# Reviewing a minibinder for a Hymenobacter SusG-like domain protein

The target was an alpha-amylase SusG-like C-terminal domain-containing protein from Hymenobacter, possibly just one domain of it: MHKLLLAEKRAYKQLLGARVGSAALRVGTPTAYSTANVCAFTKTAGSEQAFVVANVRNSTQAYPLPATLANTTWTYALTGGSFTLGTTLALPAYGYLVLKK

The starting design was an 80-residue helical minibinder: QNYLEILDKFKDAVDAAASGKNPKEVREDFLEIIQAYKKLVKENPDDKDLRKMLKAFLVIYAAFNFEEDDEEEAEEALEE

Backbone model:
């Protein structure tokens, strides 16, 4: 296997695996929270939620969190571990997060 | 390289999917974007920005949990 796109394929396959353990990712109802430069949405299935956010620009973007998401604590969907959202989120060029709870 | 057109298509497709628009039309938009990325990757194999964009798109695409055939097409975009 060539080394091209290995990180991209690995991230994609990791999220495919993460969907098995998350009803929100599998069947959650989406809600949009995008800004002009950042794609953002939640998926909700009962008490389970996922939050997906991606900077679609070639420069760092500060994403202002909606009030319902600000100051909430999540788990990284791809790697595990805790992540607490503040009131803004700095995303490097083309950076993304996938969070669940 | 300036990839504004594909990035705008990407953002529009994500926003439409997240707003609950017609799933069939949104799915077709995602597949079109996958084919465009496939072409760009073939033409620009060393472009690091293109690889970062593709990674973000594939993660978002998987998060919408489209049908198995759509996932197979996304995987094809990762091959030469």
């Amino acid at each position: 296997m060539h080394k091209l796109l290995l990180a991209e394929k690995r991230a994609y396959k990791q999220l495919l695996g993460a969907r098995v353990g998350s009803a929100a990712l599998r069947v959650g109802t989406p809600t949009a929270y995008s800004t002009a430069n950042v794609c953002a949405f939640t998926k909700t299935a009962g008490s389970e939620q996922a939050f997906v956010v991606a900077n679609v620009r070639n420069s760092t973007q500060a994403y202002p969190l909606p009030a319902t998401l600000a100051n909430t604590t999540w788990t990284y969907a791809l790697t595990g571990g805790s992540f607490t959202l503040g009131t803004t989120l700095a995303l490097p060029a083309y950076g993304y997060l996938v969070l669940k709870k | 390289q300036n990839y504004l057109e594909i990035l705008d298509k990407f953002k529009d497709a994500v926003d439409a999917a997240a707003s609950g628009k017609n799933p069939k039309e949104v799915r077709e938009d995602f597949l079109e974007i996958i084919q465009a990325y496939k072409k760009l990757v073939k033409e620009n194999p060393d472009d690091k920005d293109l690889r970062k964009m593709l990674k973000a798109f594939l993660v978002i695409y998987a998060a919408f949990n489209f049908e198995e055939d759509d996932e197979e097409e996304a995987e094809e975009a990762l091959e030469e």

The site had a helical side, including target Tyr12, Leu16 and Arg19, and a side of strands and loops, including Cys39, Phe41 and Tyr94. Binder helix 1 lay along the strands and loops, helix 4 met the helical side, and helix 3 reached both. All structures and effects on binding were computed, not measured.

## Helices 3 and 4

In D49T/K55R/A74D, the original Asp49 touched target Tyr94, Lys55 lay against target Glu8, Ala11 and Tyr96, and Ala74 grazed target Tyr12. Predicted affinity was essentially unchanged, so the starting sequence remained the working design. Arg55 added a salt bridge to target Glu8, to no evident net benefit.

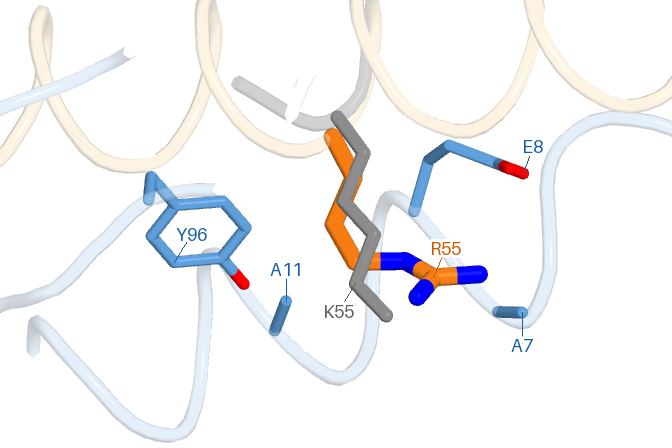
K55R near target Glu8, Ala11 and Tyr96, with the old side chain gray, the new one orange and target residues blue. These views use one predicted model apiece and draw its polar contacts as dashes; the text goes by what most predictions agree on, which may be fewer bonds.

E71M/E75Q replaced Glu71, which formed a salt bridge with target Arg19, and Glu75, which skimmed target Tyr12 and Lys13. The pair was expected to reduce affinity and was dropped. Met71 touched target Tyr12, Leu16 and Arg19, and Gln75 touched Tyr12. That packing may not have repaid the removal of two acids beside a basic surface.

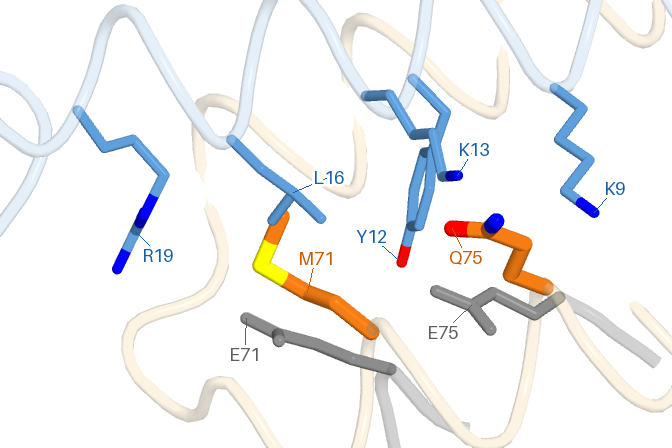
E71M/E75Q beside target Tyr12, Lys13, Leu16 and Arg19.

## Helix 1 and its surroundings

Before K11R/F64L/A74V, Lys11 hydrogen-bonded to the backbone of target Thr35 and touched Ala36 and Cys39. Binder Phe64 rested on target Phe41, and Ala74 grazed target Tyr12. This variant gave a predicted gain and became the working design. Arg11 bonded to the backbone of target Ala36, despite the nearby positive charge of target Arg57. Leu64 added a backbone hydrogen bond to target Lys43, and Val74 reached Tyr12 more fully. Any of the three could have contributed.

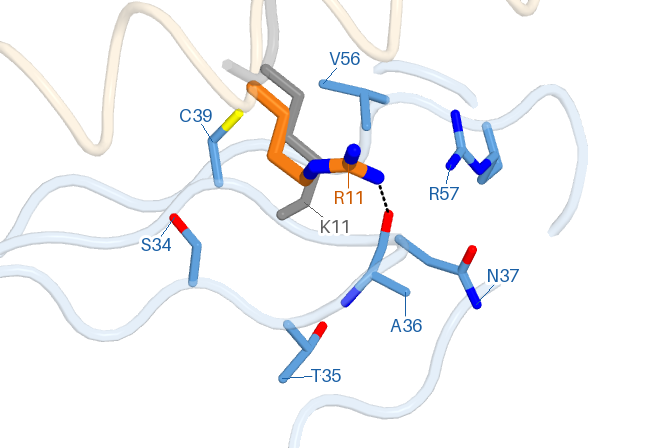
K11R near target Thr35, Ala36, Cys39 and Arg57.

A18V/L78F enlarged Ala18, which touched target Ala32 and Phe41, and Leu78, which touched target Lys9. Affinity was predicted to stay about level, and neither mutation was kept. Val18 extended to target Pro30 and Thr31, and Phe78 to target Leu5. The added contacts either mattered little or had offsetting effects.

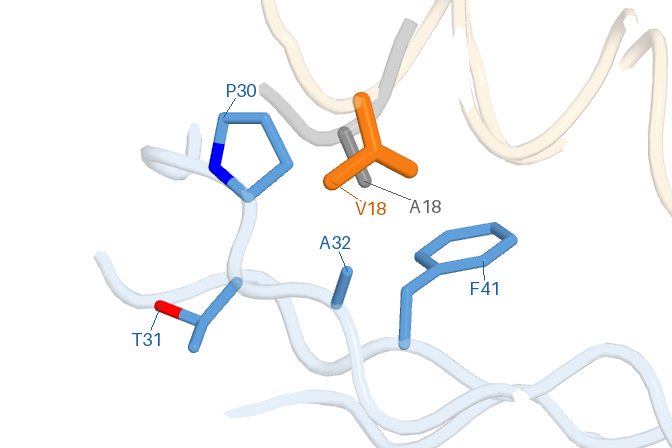
A18V against target Pro30, Thr31, Ala32 and Phe41.

A18R/K42E/Y61L changed the same alanine, along with Lys42 and Tyr61, which only brushed target Leu4 and Tyr12, respectively. A large predicted loss ruled it out. Glu42 and Leu61 made fuller contact with those partners, but Arg18 left target Ala32 and Phe41 to hydrogen-bond with Ser34. Binder Asp8 also lost its salt bridge to target Arg57. A long, charged side chain may have fitted this small nonpolar patch poorly, shifting helix 1.

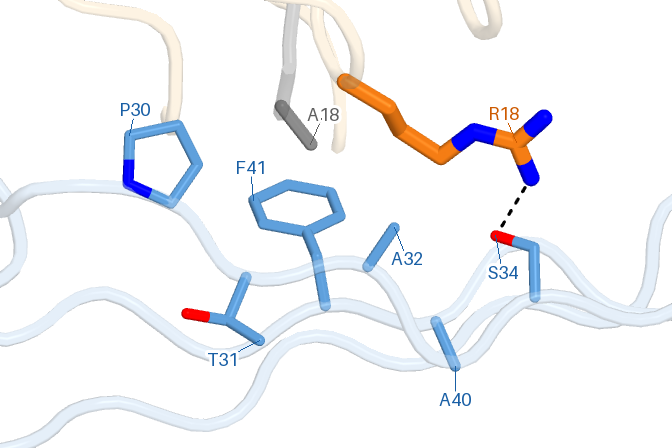
A18R near target Ala32, Ser34 and Phe41.

F10Y/R11I/E71V altered Phe10, which lay on target Cys39 and Val56; Arg11, bonded to the target Ala36 backbone; and Glu71, paired with target Arg19. The variant was expected to reduce affinity and was set aside. Tyr10 retained only a glancing contact with target Val56, Ile11 touched that valine instead of Ala36, and Val71 met target Tyr12 and Leu16. Losing both a hydrogen bond and a salt bridge was a plausible cause.

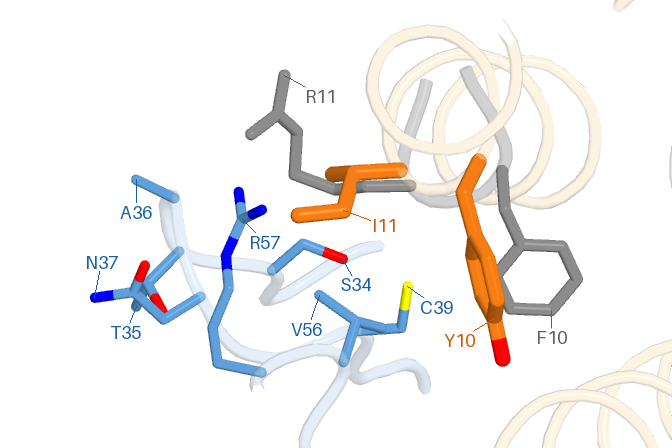
F10Y/R11I near target Ala36, Cys39 and Val56.

## Around target Tyr12 and the Pro30 strand

In K52R/M53L/E75D, the original Lys52 and Met53 both touched target Tyr94, while Glu75 lay along target Tyr12 and Lys13. The result was a predicted loss, and the working design stood. Arg52 and Leu53 kept Tyr94, with Leu53 also reaching target Val56. Asp75 formed a salt bridge to target Lys13 but left Tyr12, and binder Glu71 switched from target Arg19 to Lys13. The shorter acid may have disturbed the charge pairing.

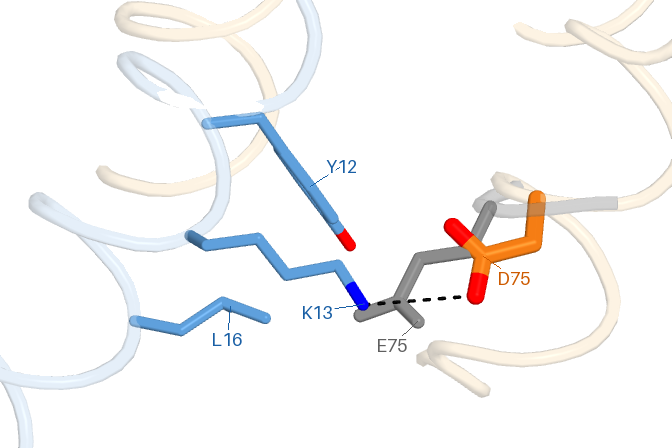
E75D beside target Tyr12, Lys13 and Leu16.

E71F/E79D changed Glu71, which touched target Leu16 and paired with Arg19, and Glu79, which paired with target Lys9. Expected to enhance affinity, it became the working design. Asp79 preserved its salt bridge, while Phe71 contacted target Tyr12, Leu16 and Arg19 and made a backbone hydrogen bond to Tyr12. Methionine had reached the same residues, so a broad, rigid ring may have covered them better, although the accompanying mutations differed.

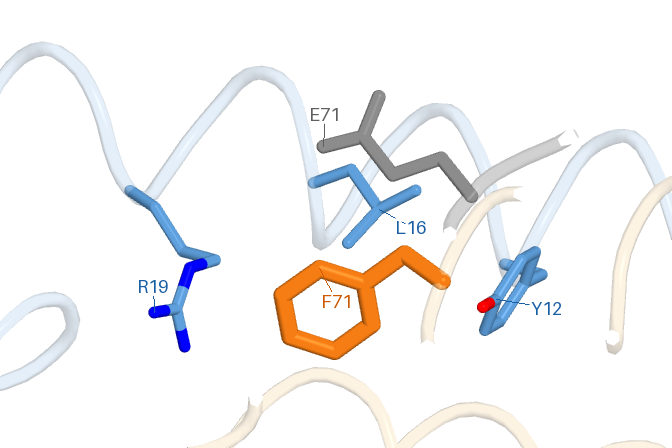
E71F against target Tyr12, Leu16 and Arg19.

Next came A18V/Y61F. Ala18 touched target Ala32 and Phe41, with a backbone hydrogen bond to Ala32, and Tyr61 now rested on target Tyr12. Both mutations were carried forward on a predicted gain. Val18 lacked that bond but again reached target Pro30 and Thr31, while Phe61 stayed on Tyr12. Better nonpolar packing was a reasonable explanation, but valine's earlier neutral showing, in another background with L78F, left the credit uncertain.

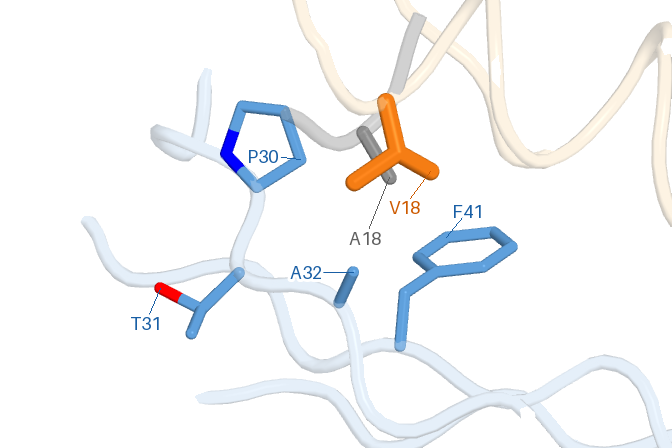
A18V beside target Pro30, Thr31, Ala32 and Phe41.

## The end of helix 3

A63L/L78F enlarged Ala63, which touched target Val52 and bonded through its backbone to Lys43, and Leu78, which lay on target Lys9 and Tyr12. It was expected to reduce affinity sharply and was rejected. Leu63 additionally reached target Leu15, Leu25 and Val98, and Phe78 exchanged target Lys9 for Glu8. Binder Phe10 and Arg11 both left target Cys39, suggesting that the bulk changed how the binder sat.

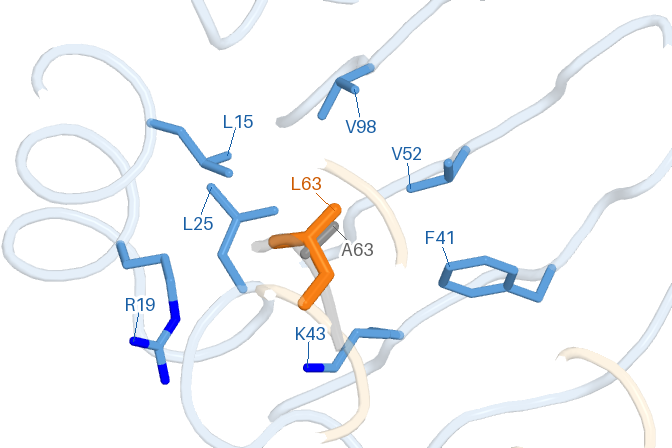
A63L among target Leu15, Leu25, Lys43, Val52 and Val98.

Y3F/M53L/A63L combined the same alanine replacement with changes to Tyr3, which had no stable target contact, and Met53, on target Tyr94. The predicted loss was large, and nothing was retained. Phe3 grazed Tyr94, Leu53 stayed on it, and Leu63 made the same added contacts. Binder Leu7 lost Tyr94 and Lys55 lost target Ala7 and Glu8, perhaps reflecting crowding at position 63.

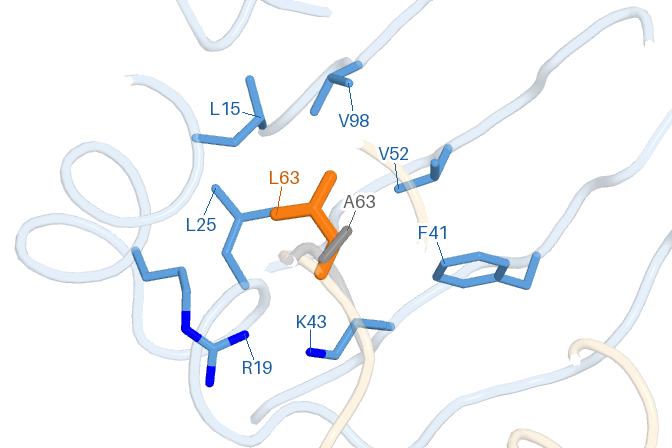
A63L near target Leu15, Leu25, Val52 and Val98.

D15L/A63L again replaced the alanine beside target Val52, along with Asp15, which hydrogen-bonded to target Ser34. This pair was also discarded after a predicted loss. Binder Leu15 gave up the bond and only skimmed target Ala32 and Ser34. Leu63 gained its usual neighbors while binder Val59 lost target Ala11. Though never tested alone, Leu63 appeared to gain contacts at the expense of fit elsewhere.

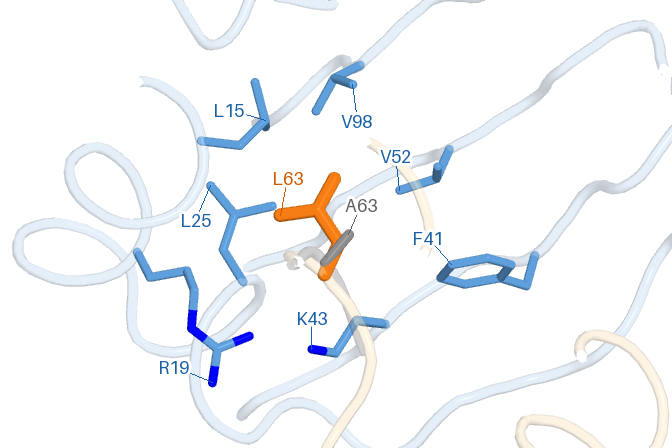
A63L beside target Leu15, Lys43 and Val52.

R11L/D15E/A62L altered Arg11 and Asp15, hydrogen-bonded to target Ala36 and Ser34, and Ala62, nestled against target Tyr12, Leu15 and Leu16. Affinity was expected to fall substantially, so the working design stayed. Leu11 touched only target Val56, Glu15 found no lasting partner, and Leu62 gained no new neighbors. Binder Asp8 also lost target Arg57, so weakened polar anchoring of helix 1 was a likely contributor.

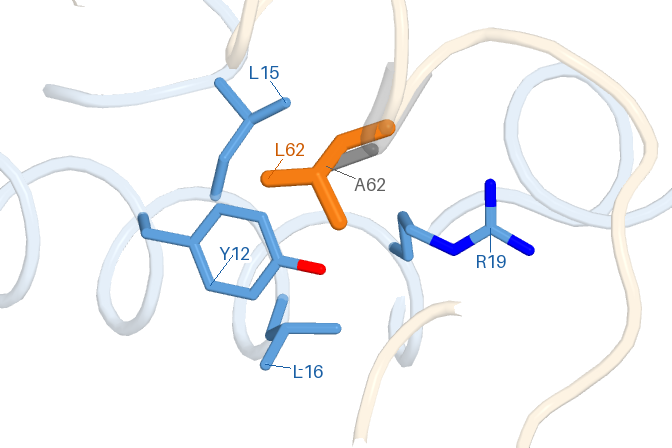
A62L against target Tyr12, Leu15, Leu16 and Arg19.

## Helix 4 and the wider interface

Y3F/L78F changed Tyr3, still without a stable target contact, and Leu78, on target Lys9 and Tyr12. It brought a large predicted loss and was not adopted. Phe3 remained unengaged, while Phe78 traded target Tyr12 for Leu5. This pointed toward position 78, but the earlier neutral result with L78F suggested that any penalty depended on context.

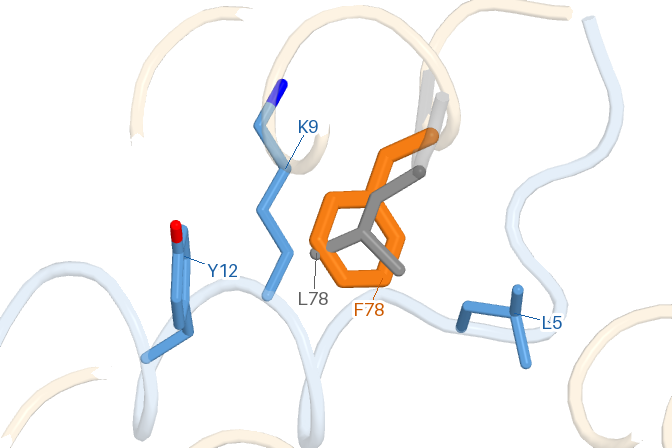
L78F near target Leu5, Lys9 and Tyr12.

A56G/F71K replaced Ala56, against target Tyr96, and Phe71, which covered target Leu16 and Arg19 and bonded through its backbone to Tyr12. The pair was expected to reduce affinity and was dropped. Gly56 scarcely reached Tyr96, and Lys71 kept only Leu16. Glycine may have loosened helix 3, and lysine may have been repelled by target Arg19.

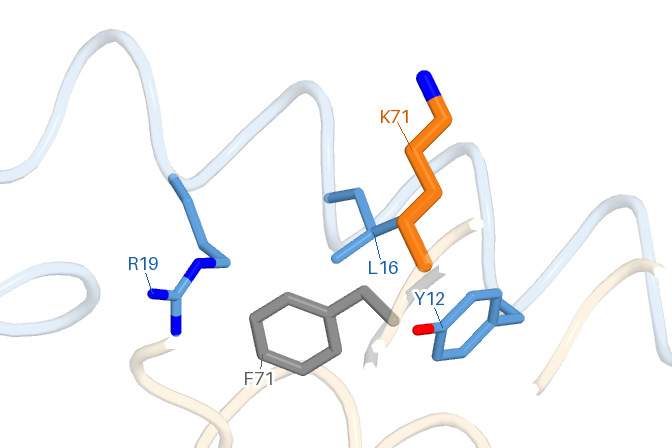
F71K beside target Tyr12, Leu16 and Arg19.

V14M/D15L/L78F changed Val14, on target Cys39 and Phe41; Asp15, bonded to target Ser34; and Leu78, on target Lys9 and Tyr12. A large predicted loss left the working design in place. Phe78 added target Leu5 and Glu8, but Met14 lost Phe41, binder Leu15 lost the hydrogen bond, and Asp8 lost target Arg57. A poorer fit along helix 1 probably outweighed any added packing.

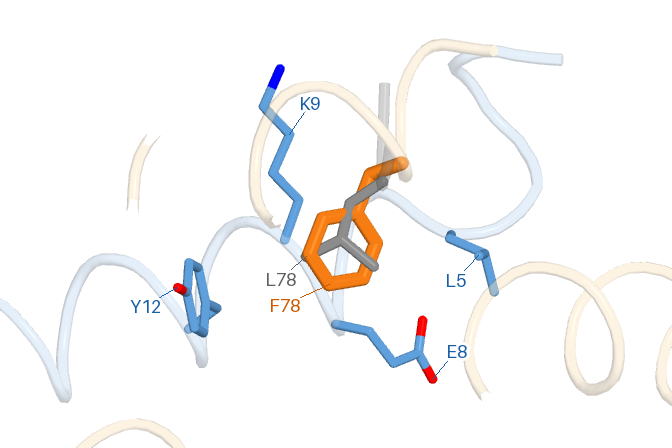
L78F among target Leu5, Glu8, Lys9 and Tyr12.

## What the predictions favored

The best design carried K11R/A18V/Y61F/F64L/E71F/A74V/E79D, with a confidently modelled interface and a large predicted gain over the start: QNYLEILDKFRDAVDAAVSGKNPKEVREDFLEIIQAYKKLVKENPDDKDLRKMLKAFLVIFAALNFEEDDFEEVEEALDE

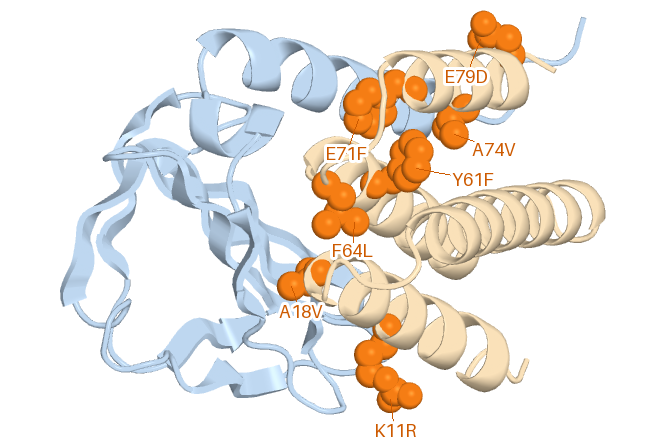
The final complex, with the target pale blue, the binder pale orange and side chains that differ from the start as orange spheres.

On the target's strands and loops, the predictions favored nonpolar binder residues, Phe10, Val14, Val18 and Leu64, over target Cys39, Phe41 and the Pro30 strand. Beside them, binder Asp8, Arg11 and Asp15 supplied polar links to target Arg57, the Ala36 backbone and Ser34. Binder Leu7 and Met53 covered target Tyr94, and Ala56 and Val59 covered Tyr96.

On the helical side, they favored binder Phe61, Val74 and Leu78 around target Tyr12, and an aromatic ring at position 71 over target Leu16 and Arg19. Acids at binder positions 75 and 79 complemented target Lys13 and Lys9.

The predictions argued against enlarging binder Ala62 or Ala63, placing positive charge at 18 or 71, putting aliphatic residues at 11 or 15, and, in the later background, using phenylalanine at 78. Because mutations always came in groups, these preferences remained inferences. Extra local contacts often came with losses elsewhere, so the fit of the whole interface was the better guide.